# Reading the interface between a minibinder and a RidA protein

An arginine projecting from a helix marked the binding site, its positive charge met by a cluster of acidic binder side chains. It belonged to the target, a RidA family protein from the Terrabacteria group, and the binder was an 84-residue minibinder. Every structure and outcome described here was predicted by a model, and none was tested in the laboratory.

Target sequence: MDRPLASPHDIRNPETLPRPSGFSHAVIAQVGRTVYLAGQTAQSADGTIVPGSMAEQFDVAAGNLVLALHAAGAQPQHLVSLQIFVTDIAEYQRLSKEIGVAYRRHFGHHYPAMALLEVSRLYDPAATVELMGIAVTA

Starting binder: GLSREEYIDLLKERAREALEEGDFSELVESIKENASEEDAEYVLKALAEGTGYSSANAFIDAMFELAEYFGEDAEDMVFMMFIQ

A model of the two together, with the target as the first chain:
């Protein structure tokens, strides 16, 4: 029960690129149905953004992404890509321990093809982080 | 002994030097002798700051070796530090 679920997809990390950490350079999806996930913020059920640190918002946003995955019949190990948008990279770096704990809780040790980008603002000005992904499931 | 702030400054300097040399082995051994799990967060952040969050393989390997030594929470932190 408590063993991490392995991704069904193939990871490719070529030696001609720097050794990756916390992401994969390329993910080769198994044959299946492609799930396109909308960007998720720390939005609560009433539509408002949960107040708190970027790490607390990351935790809520990741949970919302998992809910969207479940609605499509997918699980976190089916993710092939994940983009992380933040409003402040320095704040992300200061909270990297707390964000890492939240990542493990929702995604375990699955590191799809990933990017982390700073944006000047997100649609809701109370949001500090947004997660957007693509998955492939059977 | 050194204050935490003095130790952090030393770590940043030694990390920068190790990066230039391409060899972190002496720095890793020193940290294992002088720091424990309760120090992990500030030690690992000092190394990242000292190298400017370098993607060099030797540095990334050193960070994960230290994170494994310090424990699971340190591993999570290092994984998330180095998303591209």
């Amino acid at each position: 029960m408590d063993r991490p679920l392995a991704s069904p997809h193939d990871i490719r990390n070529p030696e001609t690129l720097p050794r990756p950490s916390g992401f994969s350079h390329a993910v080769i999806a198994q044959v299946g149905r492609t799930v396109y996930l909308a960007g998720q913020t720390a939005q609560s059920a009433d539509g408002t953004i949960v107040p708190g640190s970027m790490a607390e918002q990351f935790d809520v946003a990741a949970g919302n992404l998992v809910l969207a995955l479940h609605a499509a019949g997918a699980q976190p190990q089916h993710l092939v890509s994940l983009q992380i948008f933040v409003t402040d990279i320095a704040e992300y770096q200061r909270l990297s321990k707390e964000i890492g704990v939240a990542y493990r809780r929702h995604f375990g040790h699955h590191y799809p093809a990933m990017a982390l980008l700073e944006v000047s603002r997100l649609y809701d000005p109370a949001a500090t982080v947004e997660l957007m992904g693509i998955a492939v499931t059977a | 002994g050194l204050s935490r702030e003095e130790y952090i400054d030393l770590l940043k300097e030694r990390a920068r030097e190790a990066l230039e040399e391409g060899d972190f082995s002496e720095l890793v051994e020193s940290i294992k002798e002088n720091a424990s799990e309760e120090d992990a967060e500030y030690v690992l952040k000092a190394l990242a700051e000292g190298t400017g969050y370098s993607s060099a393989n030797a540095f990334i390997d050193a960070m994960f070796e230290l994170a494994e030594y310090f424990g699971e929470d340190a591993e999570d932190m290092v994984f998330m530090m180095f998303i591209q």

Each trial changed the working design, meaning the best binder so far, and was compared with it.

## 1. F79N

The binder's F79, in helix 5, lay against target G22 and Y111. With asparagine there, predicted binding was weaker. The variant could not be placed reliably, perhaps because a small amide could not cover the surface the ring had occupied.

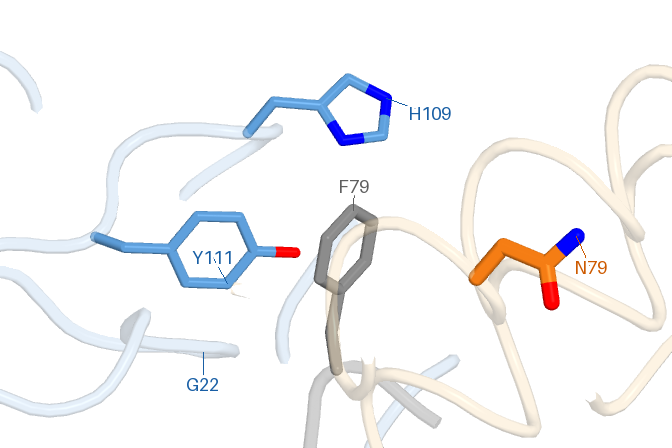
F79N is overlaid on the earlier pose, with the old side chain gray, the new one orange and target G22, H109 and Y111 blue. Throughout, dashed lines are the polar contacts of just the one model drawn; some don't hold up in repeat predictions, and the text doesn't count them.

## 2. Q84N

The binder's terminal Q84 rested on target F23. Shortening it to asparagine was predicted to weaken binding. No dependable bound structure emerged, but since the amide was retained, reach may have mattered.

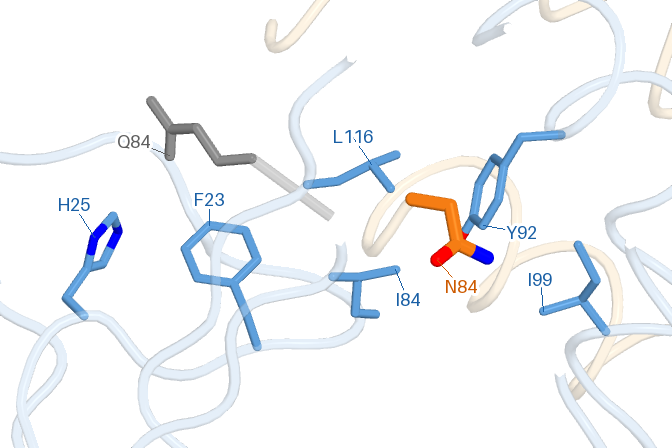
Q84N is overlaid on the earlier pose near target F23, H25 and L116.

## 3. S55R

S55, in a binder loop, only grazed target P18. Arginine brought a large predicted gain and entered the working design. R55 merely brushed target P18 and F23, while a hydrogen bond to target S21 moved from the backbone of binder F82 to that of V78. These modest changes did not explain the size of the gain.

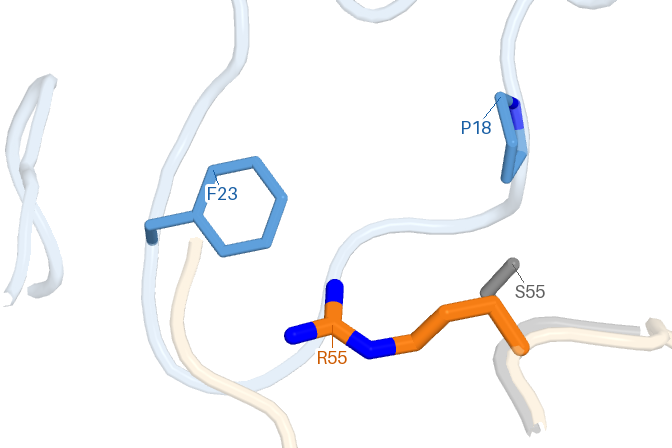
S55R is shown beside target P18 and F23.

## 4. E41F/F64K

Binder E41, in helix 3, formed a salt bridge with target K97 near the like-charged E98, and binder F64, in helix 4, leaned on target S21. The pair scored far below the working design.

F41 still touched K97 but could not pair with its charge. K64 kept the S21 contact and hydrogen-bonded to the target's P20 backbone, while binder K45 lost its bond to the target's R94 backbone. Either substitution could have caused the loss.

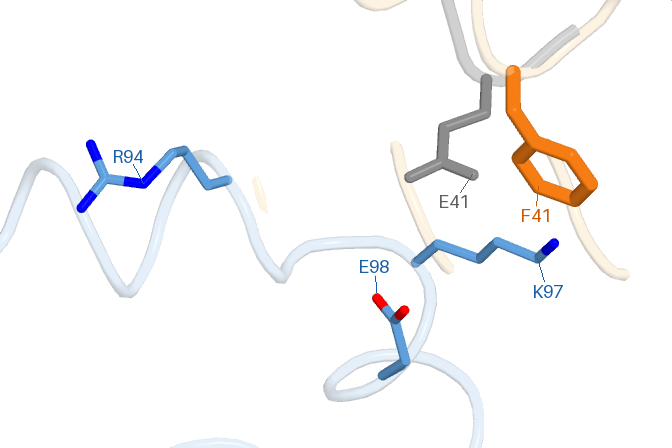
E41F is shown with target R94, K97 and E98.

## 5. F79N

Binder F79 now contacted target S21, G22 and Y111, and its backbone hydrogen-bonded to S21 and G22. Asparagine was expected to reduce affinity greatly. No reliable placement was found, suggesting that the ring helped hold the binder's backbone against this target loop.

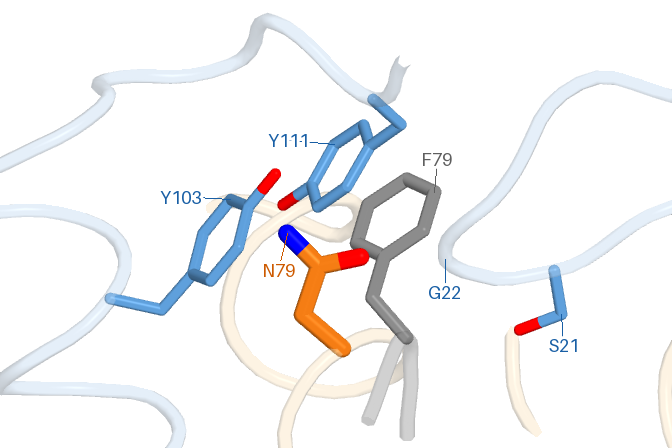
F79N is overlaid on the earlier pose beside target S21, G22, Y103 and Y111.

## 6. D73E/I83P

D73, in binder helix 5, made a salt bridge with target R104, and I83, in the binder's tail, lay against target G22, M114 and L116. Together the substitutions were predicted to strengthen binding, and both were kept.

E73 gave up the salt bridge and only skimmed target K97 and V101, while P83 settled against target Y92 and L116. The backbone bond to target S21 returned from binder V78 to F82. Proline may have stiffened the tail usefully, but neither substitution was tested alone.

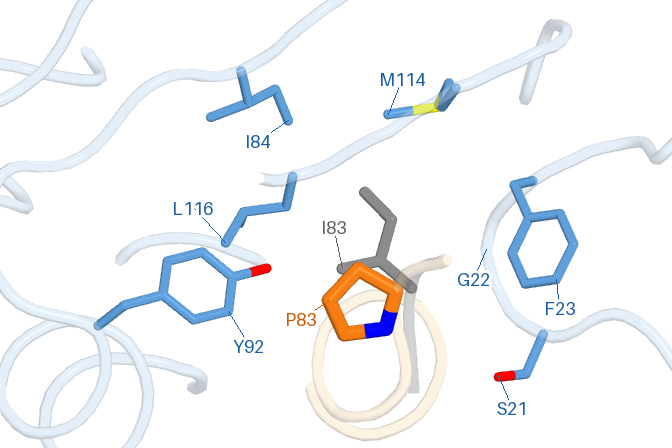
I83P is shown among target residues including G22, Y92, M114 and L116.

## 7. R55K

Binder R55 had only a glancing contact with target P18. Lysine left predicted binding essentially unchanged, so arginine stayed. K55 found no steady partner, and binder F82 lost its bond to target S21. Length or positive charge, which both residues offer, may have mattered more than any particular contact.

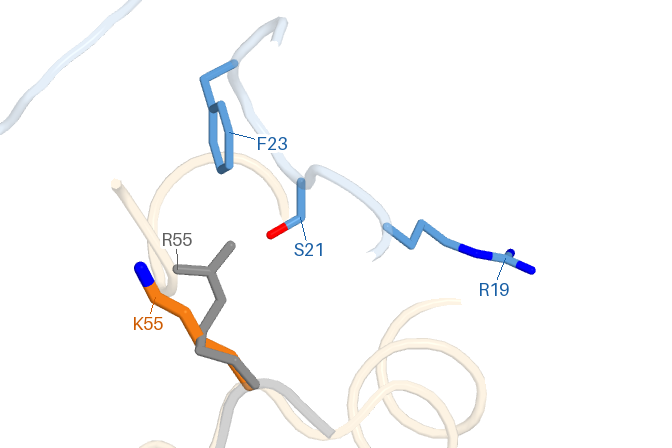
R55K is shown with target R19, S21 and F23.

## 8. Y53S

Y53, in a binder loop, rested against Q93 on a target helix. Serine produced a predicted loss. S53 made no lasting contact and binder P83 left target Y92, although binder M80 gained contact with target I99. Serine was probably too small to stand in for the ring.

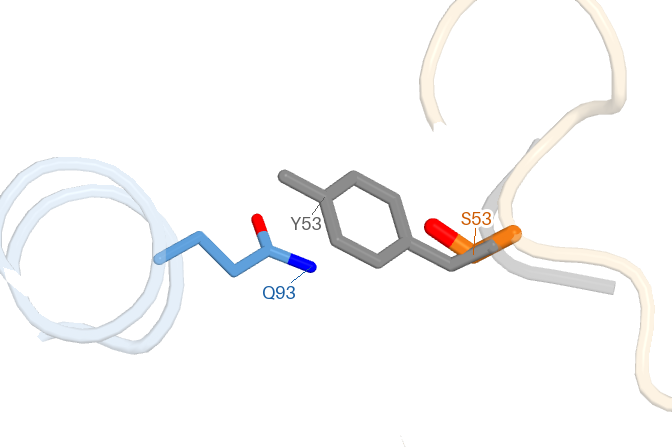
Y53S is shown beside target Q93.

## 9. M81H

M81, in binder helix 5, scarcely reached target S96. With histidine, predicted binding was much weaker, and the complex could not be modelled with confidence. So faint a contact did not explain this, though methionine may have supported the binder's own fold.

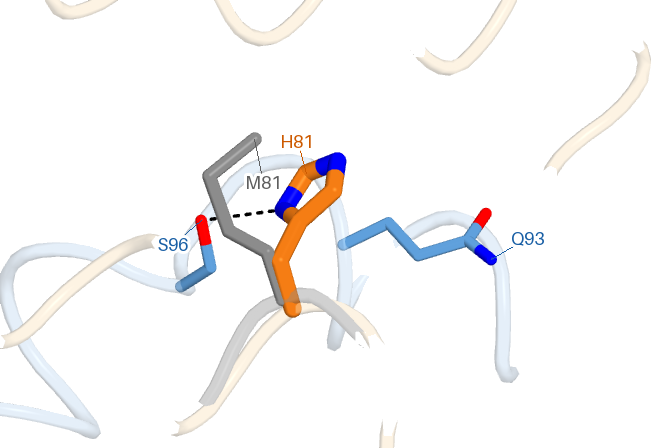
M81H is shown near target Q93 and S96.

## 10. E41D

Binder E41 still paired with target K97 while lying close to target E98. The shorter aspartate was expected to enhance affinity and was carried forward. D41 touched K97 without the salt bridge, and binder K45 gained packing against target R94. Relief from repulsion by E98 may have outweighed the lost charge pair.

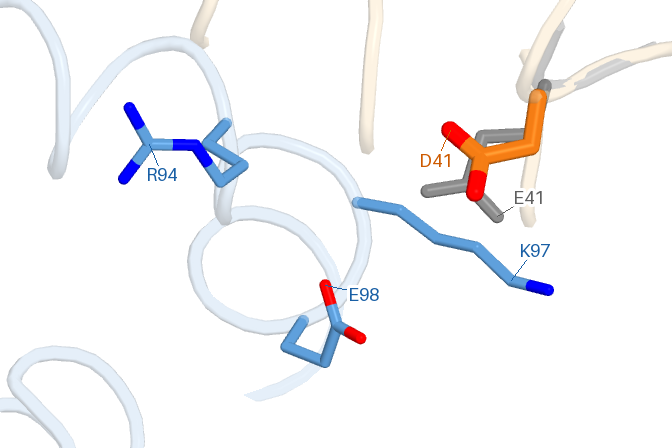
E41D is shown with target R94, K97 and E98.

## 11. Y53T/F82N

Binder Y53 lay on target Q93, and the backbone of F82, in the binder's tail, bonded to target S21. The variant scored far below the working design. It gave no trustworthy bound structure, and because both rings were removed together, the loss could not be assigned to either.

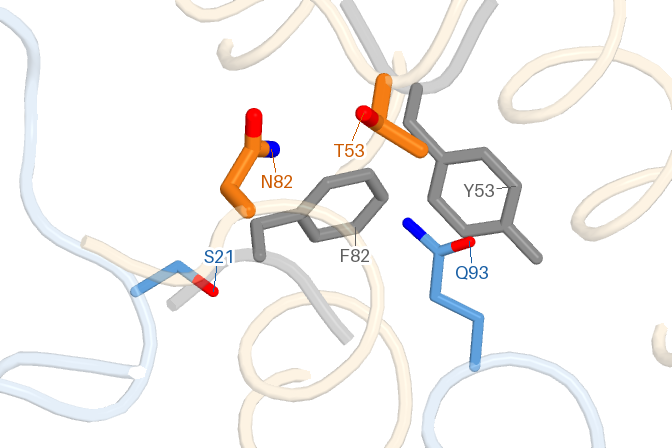
Y53T/F82N is shown with target S21 and Q93.

## 12. Y53S

In the working design containing D41, Y53 still covered target Q93. Serine caused a large predicted loss. S53 hardly reached Q93, and binder P83 again parted from target Y92. New packing between binder F82 and target S21 apparently did not compensate.

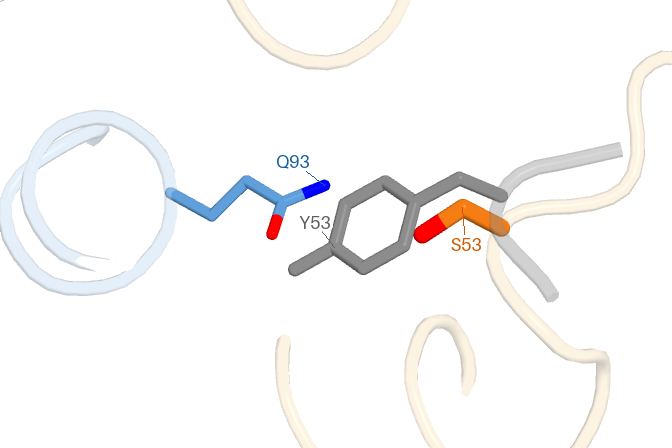
Y53S is shown next to target Q93.

## 13. K45L/D61S

K45, in binder helix 3, lay along target R94 and bonded to its backbone, while D61, in binder helix 4, formed a salt bridge with target R19. The pair was predicted to weaken binding.

L45 only brushed target Q93, R94 and S96, and S61 made a hydrogen bond to R19. Leucine's side chain cannot donate a hydrogen bond and serine carries no charge, so either could have been responsible.

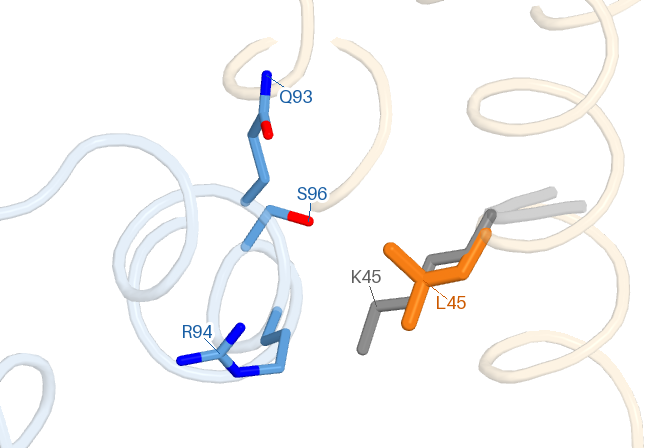
K45L is shown with target Q93, R94 and S96.

## 14. F64E

Binder F64 pressed against target R19 and S21. Glutamate was expected to reduce affinity sharply, and the variant's position on the target was uncertain. Despite the nearby arginine, this spot seemed to suit a broad nonpolar ring better than a charge, which also fitted the result for E41F/F64K.

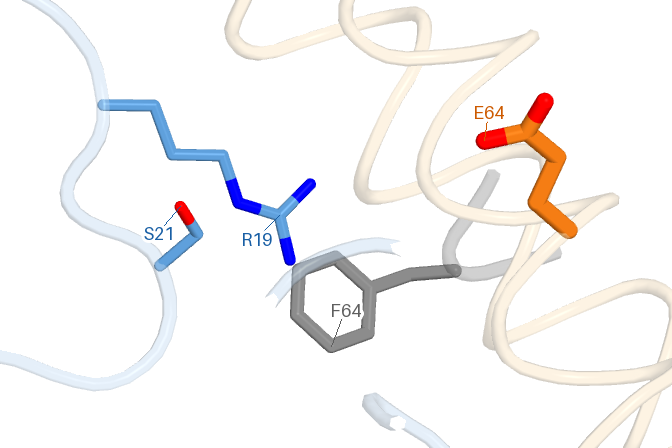
F64E is overlaid on the earlier pose beside target R19 and S21.

## 15. F79N

Binder F79 sat against target G22 and Y111, with a hydrogen bond joining its backbone to that of G22. Predicted binding was far weaker with asparagine. Once more no reliable complex emerged, so the intervening substitutions had apparently not relieved the dependence on this side chain.

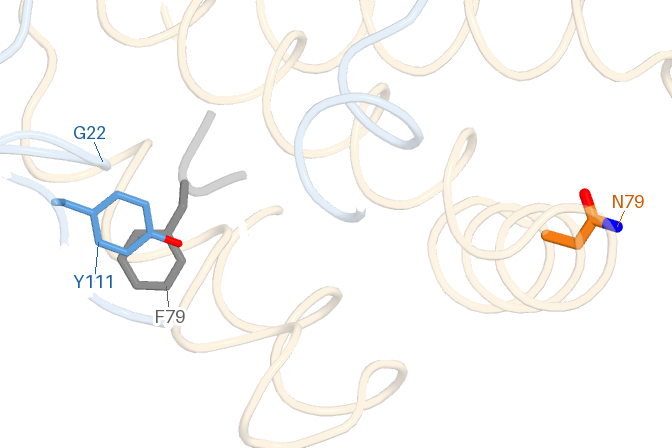
F79N is overlaid on the earlier pose near target G22 and Y111.

## 16. M77Q

M77, in binder helix 5, lay across target S96 and K97. Glutamine scored above the working design and was adopted. Q77 preserved both contacts and added a hydrogen bond to S96. A side chain of similar length with an amide tip probably suited this polar patch better.

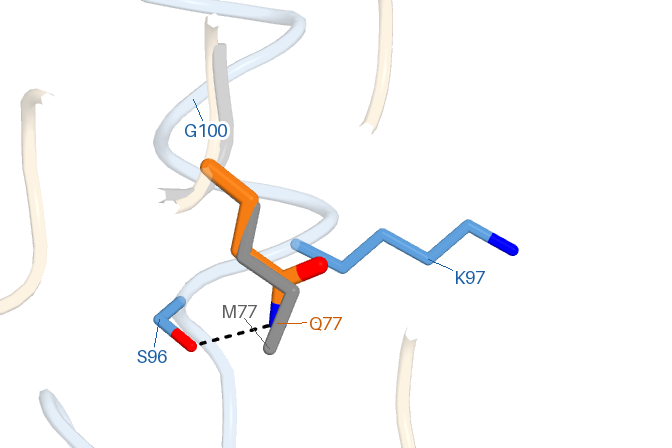
M77Q is shown with target S96, K97 and G100.

## 17. Y53I

Binder Y53 remained against target Q93. Isoleucine was predicted to weaken binding greatly. I53 still contacted Q93, while binder F82 traded its backbone bond to target S21 for packing. That bond had been lost without penalty in trial 7, so the likelier reason was that a branched side chain could not reproduce tyrosine's flat ring or hydroxyl.

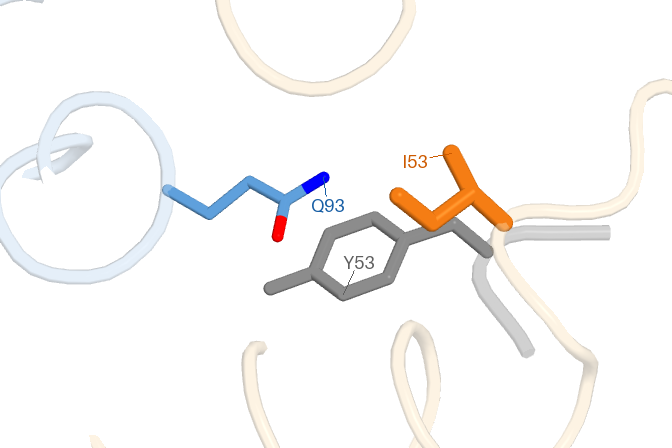
Y53I is shown beside target Q93.

## The resulting design

The best design came from trial 16. It carried E41D/S55R/D73E/M77Q/I83P, had a confidently modelled interface and scored far above the starting binder.

Final binder: GLSREEYIDLLKERAREALEEGDFSELVESIKENASEEDADYVLKALAEGTGYSRANAFIDAMFELAEYFGEEAEDQVFMMFPQ

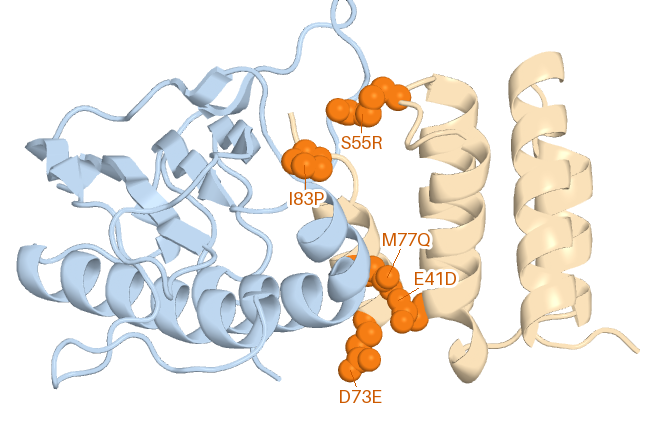
The final complex is shown with the target pale blue, the binder pale orange and the side chains that differ from the start as orange spheres.

## What the predictions favored

The predictions favored aromatic binder residues at the main packing sites: F79 against target G22 and Y111, F64 against target R19 and S21, and Y53 against target Q93. Binder D76 and M80 also sat in the interface, against target R104 and Y103 respectively, but were never varied.

Around these, the favored binder had a short acid at 41, a long basic residue at 55, and glutamines at 77 and 84 reaching target S96 and F23. The evidence for adopting E73 and P83, and for retaining K45 and D61, came only from paired substitutions.

The predictions argued against replacing the rings at binder positions 53, 64 and 79 with smaller or charged side chains, against shortening Q84, and against histidine in place of M81, despite that methionine's faint contact with the target.